Q: The target is a TIGR01244 family phosphatase from Pseudomonadota: MLNANIGVSEQIMPDQLAELRERGFTMIIDLRPDGEAIGQAPSAAVAKAARDNNLWFAYVPVPHGEIPETAIAGLDKALGDGNGRVLLYCRSGRRAARTWGLVEASRPGGLDGRAILSAIRASGQSADDLADKIAQRIARRSLIAEAK

The starting antibody Fv, numbered sequentially along each chain (H: heavy, L: light, no prefix for the target), is: VH: EVQLQESGPSLVKPSQTLSLTCSVTGDSIEYFGWSWIRKFPGNKLEYMGYIMHGGITGYHPSLKSRISITRDTSKNQYYLQLNSVTTEDTATYYCASGVLTVWGAGTTVTVSS VL: DIVLTQSPATLSVTPGDSVSLSCRASQSISKFLHWYQQKSHESPRLLIKYASTLVSGIPSRFSGSGSGTDFTLSINSVETEDFGMYFCQQSYKLLYTFGGGTKLEIK

Predicted complex (target, then binder):
């Protein structure tokens, strides 16, 4: 868990959604691009299972390599203020946790850089190589808040 | 800064199909779910249904035989179609974000001969 | 489906009064209950999310409480701008439902 309301996970399979709902999740966000591996559960199949278990589903693909601005913006919108308990997944959880770190860094009133990196490490992932990018986004928070 | 705006006819004859468009600006509709709600005369709200990733929909049971919600991500629009309308379908129709945090201004549709 | 019953249907008050609006669910919905205000010719406006969390920008005279089946919206010292309709909405099940509404009107 990155915090009390946001978890990260490796690939989610359709048959796991009922248990996730019982654990209090309300939304699943798939950050793994479809077609990365043979036999990968497609986002549409996970989405259908989410619907059947009273879970919202969003698809915010993050390819390997540099995290695109479109994915950061997409995850920010999908998380929204107060969407309940949300599970983020990709192949291993790494891209999910790192993309969250950039989103949190961009939010007015969000965690400071040390706390973001610590939350990602506590989830079993690392974004230490993103420390400068995280710092840059934190520095820009006041500009974002003023643009409103 | 997400904005939603409904458009479509303000008058529809009984037995016809009501078709409404929700245009979304300030965010892509691709990444989340989207809803249609209506308010009847007398101030009663009804959640009509939603669409989310993969074109997956859910509909109010009383509307299930008559309703269709679709989307076009290239136009950043999603749509409501309600077949075989009656005067009981007269209402103000709203589009909204899936968790109902952002609402359109609403469009009033009257079903009358 | 989950039925939300709001009471009273109409509440007539003088500005400055403090009031409570009730919403009761037909089954436990934990804290998945939200409150909306709708004034004439406006769209619904979210006031309270998850039973008790005040939405940013909403005046602190609004508060919410409850869990399970019984929920309350409270307005401490009603102002003239507060008159209108109030709705509760559940998000426990994906096909959301609304309460029947409470009209807050000037006495």

A: All structures and binding changes here are a computer model's predictions, not measurements.

Q: What does H:I56V do?

A: It is predicted to stabilize the complex, and this design becomes the current lead. In CDR-H2, valine lies against the same target helix residues as isoleucine: Ala47, Lys48 and Arg51. The smaller side chain may fit more comfortably, though the unchanged contacts don't explain the gain.

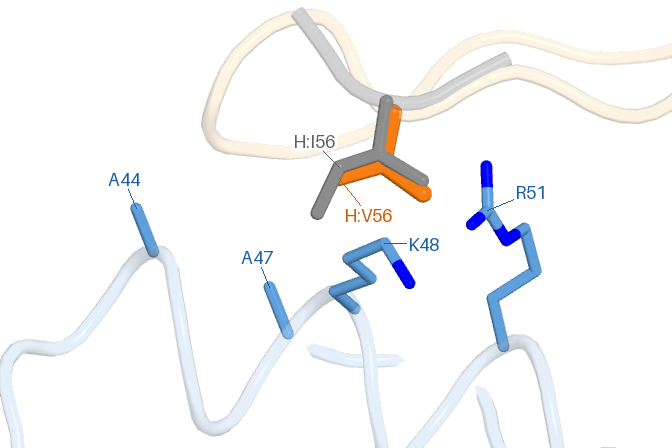
H:I56V beside Ala47, Lys48 and Arg51, with the old side chain gray, the new one orange and target residues blue. In every panel, a dashed line is a polar contact in that particular model; the text goes by what most predictions agree on, which may be fewer bonds.

Q: How about H:Y31Q + H:V99T?

A: Predicted binding is greatly reduced. In CDR-H1, H:Tyr31 rests on Val60 and Gly74, whereas glutamine meets Tyr59 and forms a backbone-to-backbone hydrogen bond there. In CDR-H3, H:Thr99 trades valine's Asn83 contact for a hydrogen bond to Asp81. The new bonds may not repay the lost aromatic packing.

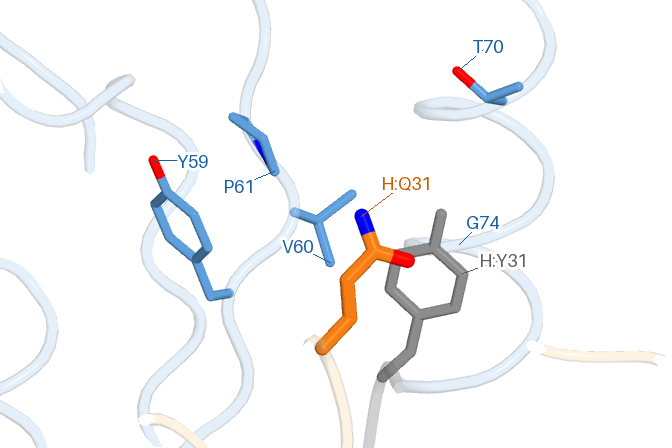
H:Y31Q with Tyr59, Val60 and Gly74.

Q: And H:H53Y + L:Y50L + L:S91E?

A: These edits are predicted to destabilize the complex severely, and no reliable binding pose emerges. In the current lead, H:His53 hydrogen-bonds to Ser43 and lies against Phe57 and Tyr59, L:Tyr50 bonds to the Gly84 backbone, and L:Ser91 grazes Arg21. Leucine cannot make that side-chain bond, but any of the edits could be responsible.

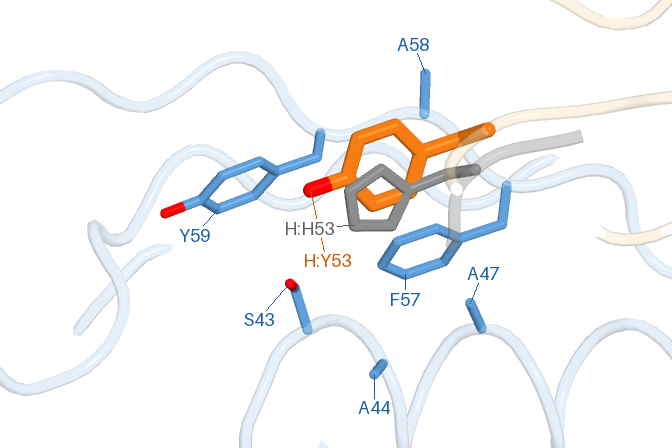
H:H53Y with Ser43, Phe57 and Tyr59.

Q: What happens with H:D27R?

A: Predicted binding is essentially unchanged, so the edit is not kept. This CDR-H1 arginine retains aspartate's contact with Lys77 and adds a salt bridge to Asp81, while H:Val99 shifts from Asn83 to Asp81. The cost of shedding water may cancel the benefit of pairing the charges.

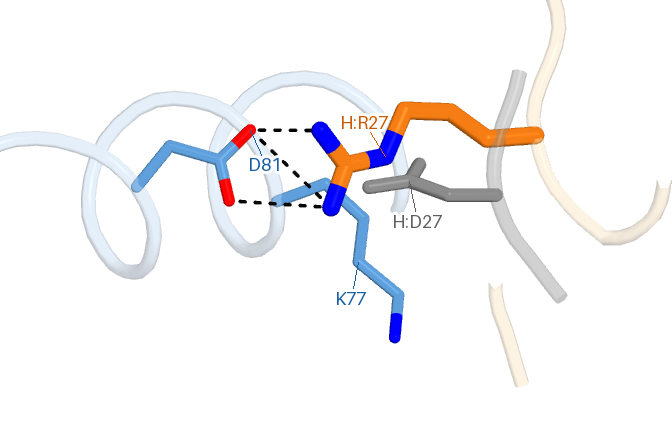
H:D27R with Lys77 and Asp81.

Q: What about H:Y31S + H:V56G + L:Y50G?

A: Predicted binding is sharply reduced. H:Ser31 loses Val60 and Gly74, H:Gly56 only brushes Arg51, and L:Gly50 has no lasting contact. New contacts elsewhere, including a salt bridge from H:Asp27 to Lys77, apparently cannot replace so much side-chain surface.

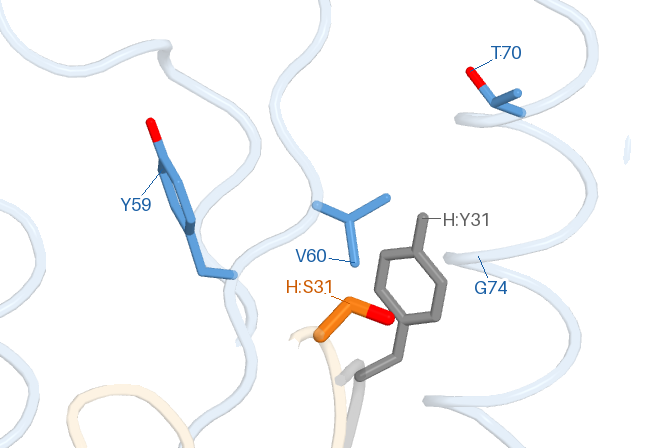
H:Y31S with Tyr59, Val60 and Gly74.

Q: How does H:G26E + H:Y31E + L:Y92H fare?

A: It is predicted to destabilize the complex greatly, leaving the pose uncertain. Beforehand, H:Gly26 skims Lys77, H:Tyr31 covers Val60 and Gly74, and the L:Tyr92 backbone bonds to Arg21. Glutamate may be a poor match for the nonpolar patch under H:Tyr31, although that edit is not isolated.

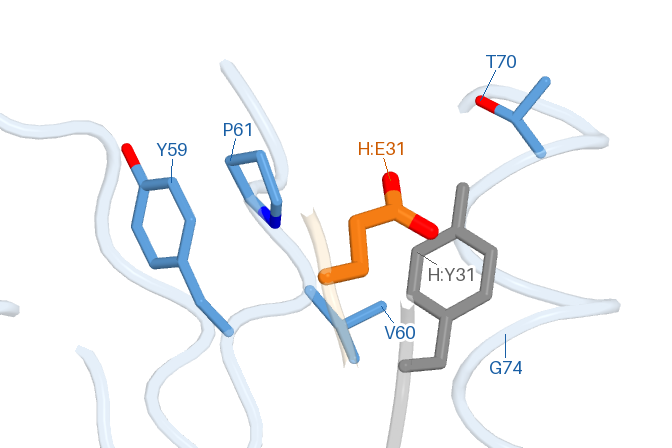
H:Y31E with Val60, Pro61 and Gly74.

Q: What comes of L:Y92R + L:L94M?

A: Predicted binding is improved, and both CDR-L3 edits join the current lead. L:Met94 keeps leucine's backbone hydrogen bond to Asn54 and its packing against Asn54 and Trp56, and also reaches Leu55. L:Arg92 preserves the backbone bond to Arg21, despite bringing two positive charges together. H:Val99 loses its Asn83 contact. Methionine's flexible reach is a plausible source of the gain, but the edits arrive together.

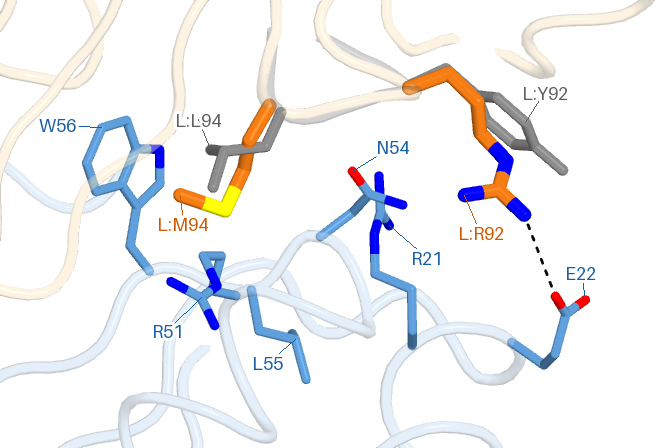
L:Y92R + L:L94M with Arg21, Asn54, Leu55 and Trp56.

Q: And H:Y50K + L:Y50Q + L:M94K?

A: Predicted binding is far weaker, with no dependable pose. In the current lead, H:Tyr50 and L:Met94 both touch Trp56, while L:Tyr50 lies along Asn83 and Gly84. Two lysines around the tryptophan would probably bury charge where uncharged packing fits better.

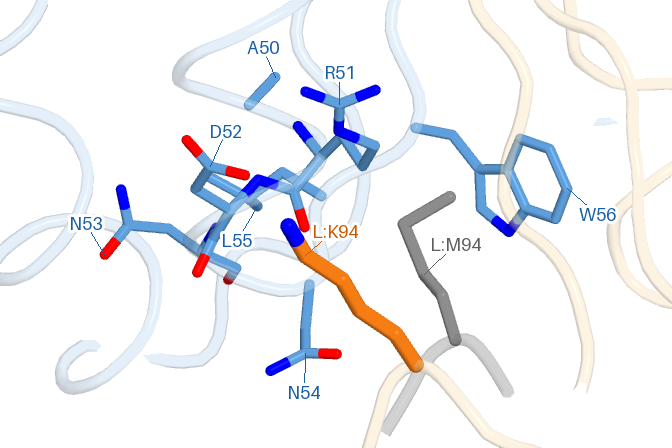
L:M94K, laid onto the earlier design's pose, with Asn54, Leu55 and Trp56.

Q: What does H:G58D + L:R92Y + L:K93R do?

A: It leaves predicted binding about the same, and the current lead stands. H:Asp58 gains a contact with Arg51 as H:Tyr50 loses one, and L:Arg93 makes less contact with Asn54 than lysine does. L:Tyr92 bonds to Arg21 just as arginine does, through the backbone, which may be why either serves.

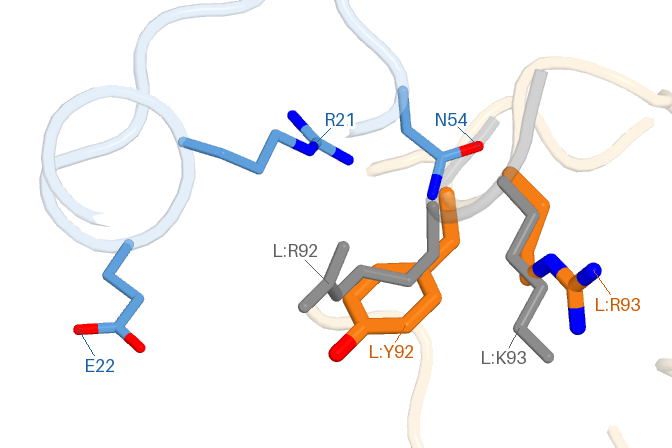
L:R92Y + L:K93R with Arg21, Glu22 and Asn54.

Q: How about L:S91D?

A: This single edit is predicted to destabilize the complex strongly, and the binder cannot be placed with confidence. In the current lead, L:Ser91 bonds to Arg21 through its backbone. Aspartate could in principle do the same, so its charge or size may instead disturb CDR-L3.

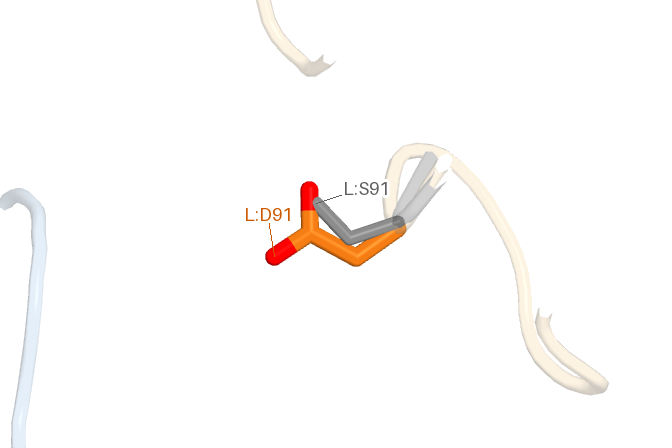
L:S91D laid onto the earlier design's pose, with no target residue near enough to draw.

Q: What happens with H:V56D + L:F32V + L:K93S?

A: Predicted binding is heavily reduced, and no trustworthy pose results. The edits replace valine against the Ala47 helix, a CDR-L1 ring against Arg21 and Thr26, and lysine against Asn54. Aspartate might seem suited to nearby Lys48 and Arg51, but lost packing across these sites may outweigh any attraction.

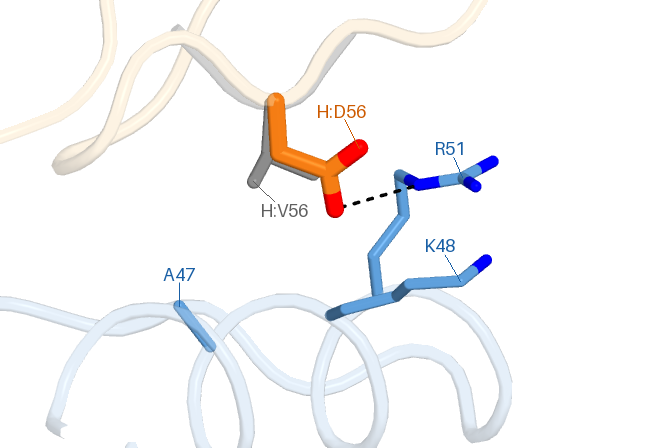
H:V56D with Ala47, Lys48 and Arg51.

Q: And H:G33A + H:V99F + L:Y50S?

A: Together they are predicted to stabilize the complex, and all three enter the current lead. H:Ala33 adds a methyl group against Trp56, which glycine hardly reaches. H:Phe99 lies on Gly82, whereas valine touches Trp56. L:Ser50 gives up Gly84 but hydrogen-bonds to Asn83. Elsewhere, the L:Arg92 backbone gains a bond to Asn54, and H:Tyr31 loses Val60. Serine may leave room for phenylalanine along the same target loop, though no one edit can take the credit.

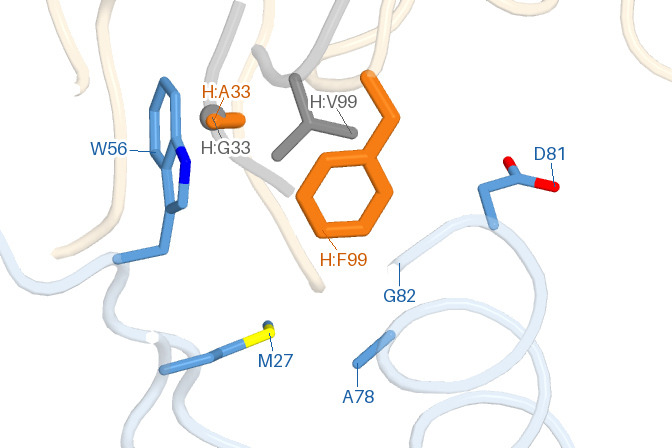
H:G33A + H:V99F with Met27, Trp56 and Gly82.

Q: What about H:M52F + L:V55L + L:Y96F?

A: Predicted binding is much reduced. H:Phe52 keeps methionine's contacts with Arg51, Trp56 and Phe57 and adds Ala47. L:Phe96 still touches Trp56, and neither L:Val55 nor L:Leu55 steadily engages the target. The contacts don't explain the drop; a rigid ring at H:52 or the missing hydroxyl at L:96 could matter.

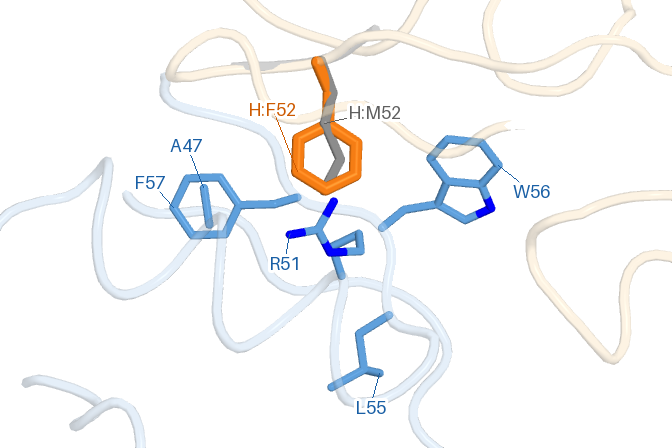
H:M52F with Ala47, Arg51, Trp56 and Phe57.

Q: How does H:Y50G + H:T101R fare?

A: The pair is predicted to destabilize the complex greatly. H:Arg101 turns threonine's faint contact with Asp81 into a salt bridge, but H:Gly50 scarcely reaches Trp56, and H:Phe32 loses that residue too. Uncovering the tryptophan probably costs more than the charge pair returns.

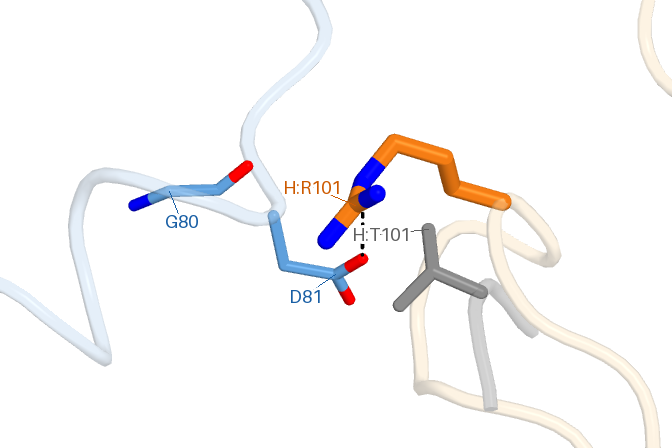
H:T101R with Gly80 and Asp81.

Q: What does H:M52F + L:S50Y do?

A: Predicted binding is steeply reduced. H:Phe52 again adds Ala47. L:Tyr50 spreads over Gly82, Asn83 and Gly84 without serine's hydrogen bond, and H:Phe99 loses Gly82, suggesting that the two rings compete. Both designs containing H:M52F fare badly, which casts suspicion on it without isolating it.

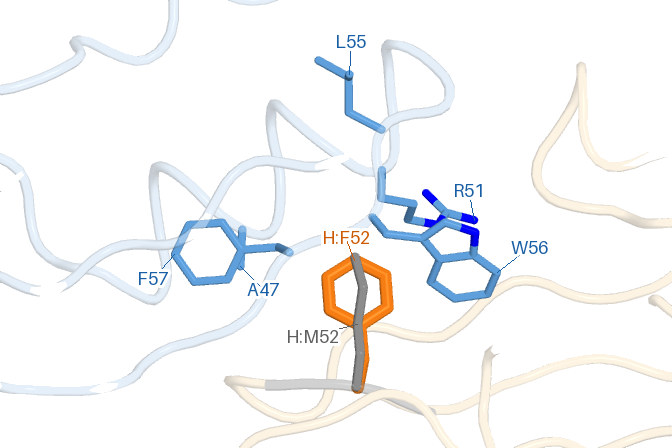
H:M52F with Ala47, Leu55, Trp56 and Phe57.

Q: And H:G54T?

A: It is predicted to destabilize the complex substantially. Glycine only grazes Ala44, and threonine makes no lasting target contact. Nearby, however, H:Met52 loses Arg51 and Phe57, and H:His53 swaps its Ser43 hydrogen bond for one to the Tyr59 backbone. Glycine probably permits a CDR-H2 turn that positions these neighbors.

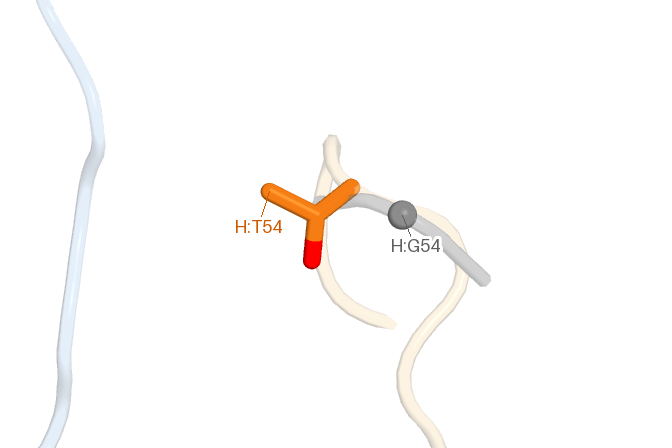
H:G54T, with the old binder laid onto the new pose and no target residue near enough to draw.

Q: Which design is best overall?

A: The one carrying H:G33A + H:I56V + H:V99F + L:Y50S + L:Y92R + L:L94M. Its modelled interface is confident, and predicted binding is greatly improved over the start: VH: EVQLQESGPSLVKPSQTLSLTCSVTGDSIEYFAWSWIRKFPGNKLEYMGYIMHGGVTGYHPSLKSRISITRDTSKNQYYLQLNSVTTEDTATYYCASGFLTVWGAGTTVTVSS VL: DIVLTQSPATLSVTPGDSVSLSCRASQSISKFLHWYQQKSHESPRLLIKSASTLVSGIPSRFSGSGSGTDFTLSINSVETEDFGMYFCQQSRKMLYTFGGGTKLEIK

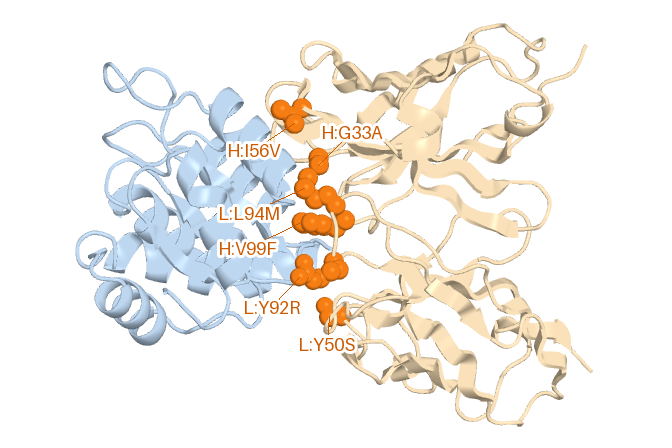
The whole final complex, with the target pale blue, the binder pale orange and side chains that differ from the start as orange spheres.

Q: What does this target want from a binder?

A: The predictions favor uncharged packing around the target's strand residue Trp56: aromatics at H:32, H:50 and L:96, a small alanine at H:33, and flexible methionines at H:52 and L:94. Along the neighboring helix, they favor compact, nonpolar H:Val56 and H:His53 bonded to Ser43, with glycine kept at H:54. H:Tyr31 covers Gly74, while bulky H:Phe99 and small, polar L:Ser50 share the loop at Gly82 and Asn83. CDR-L3 holds Arg21 and Asn54 through backbone hydrogen bonds.

The clearest things to avoid are threonine at H:54 and aspartate at L:91. Less certainly, since the edits come in groups, the predictions disfavor charges or gaps around Trp56, phenylalanine at H:52 and loss of the H:Tyr31 ring. Neither design that adds a salt bridge to Asp81 improves predicted binding, so close fit appears to matter more here than extra charge pairs.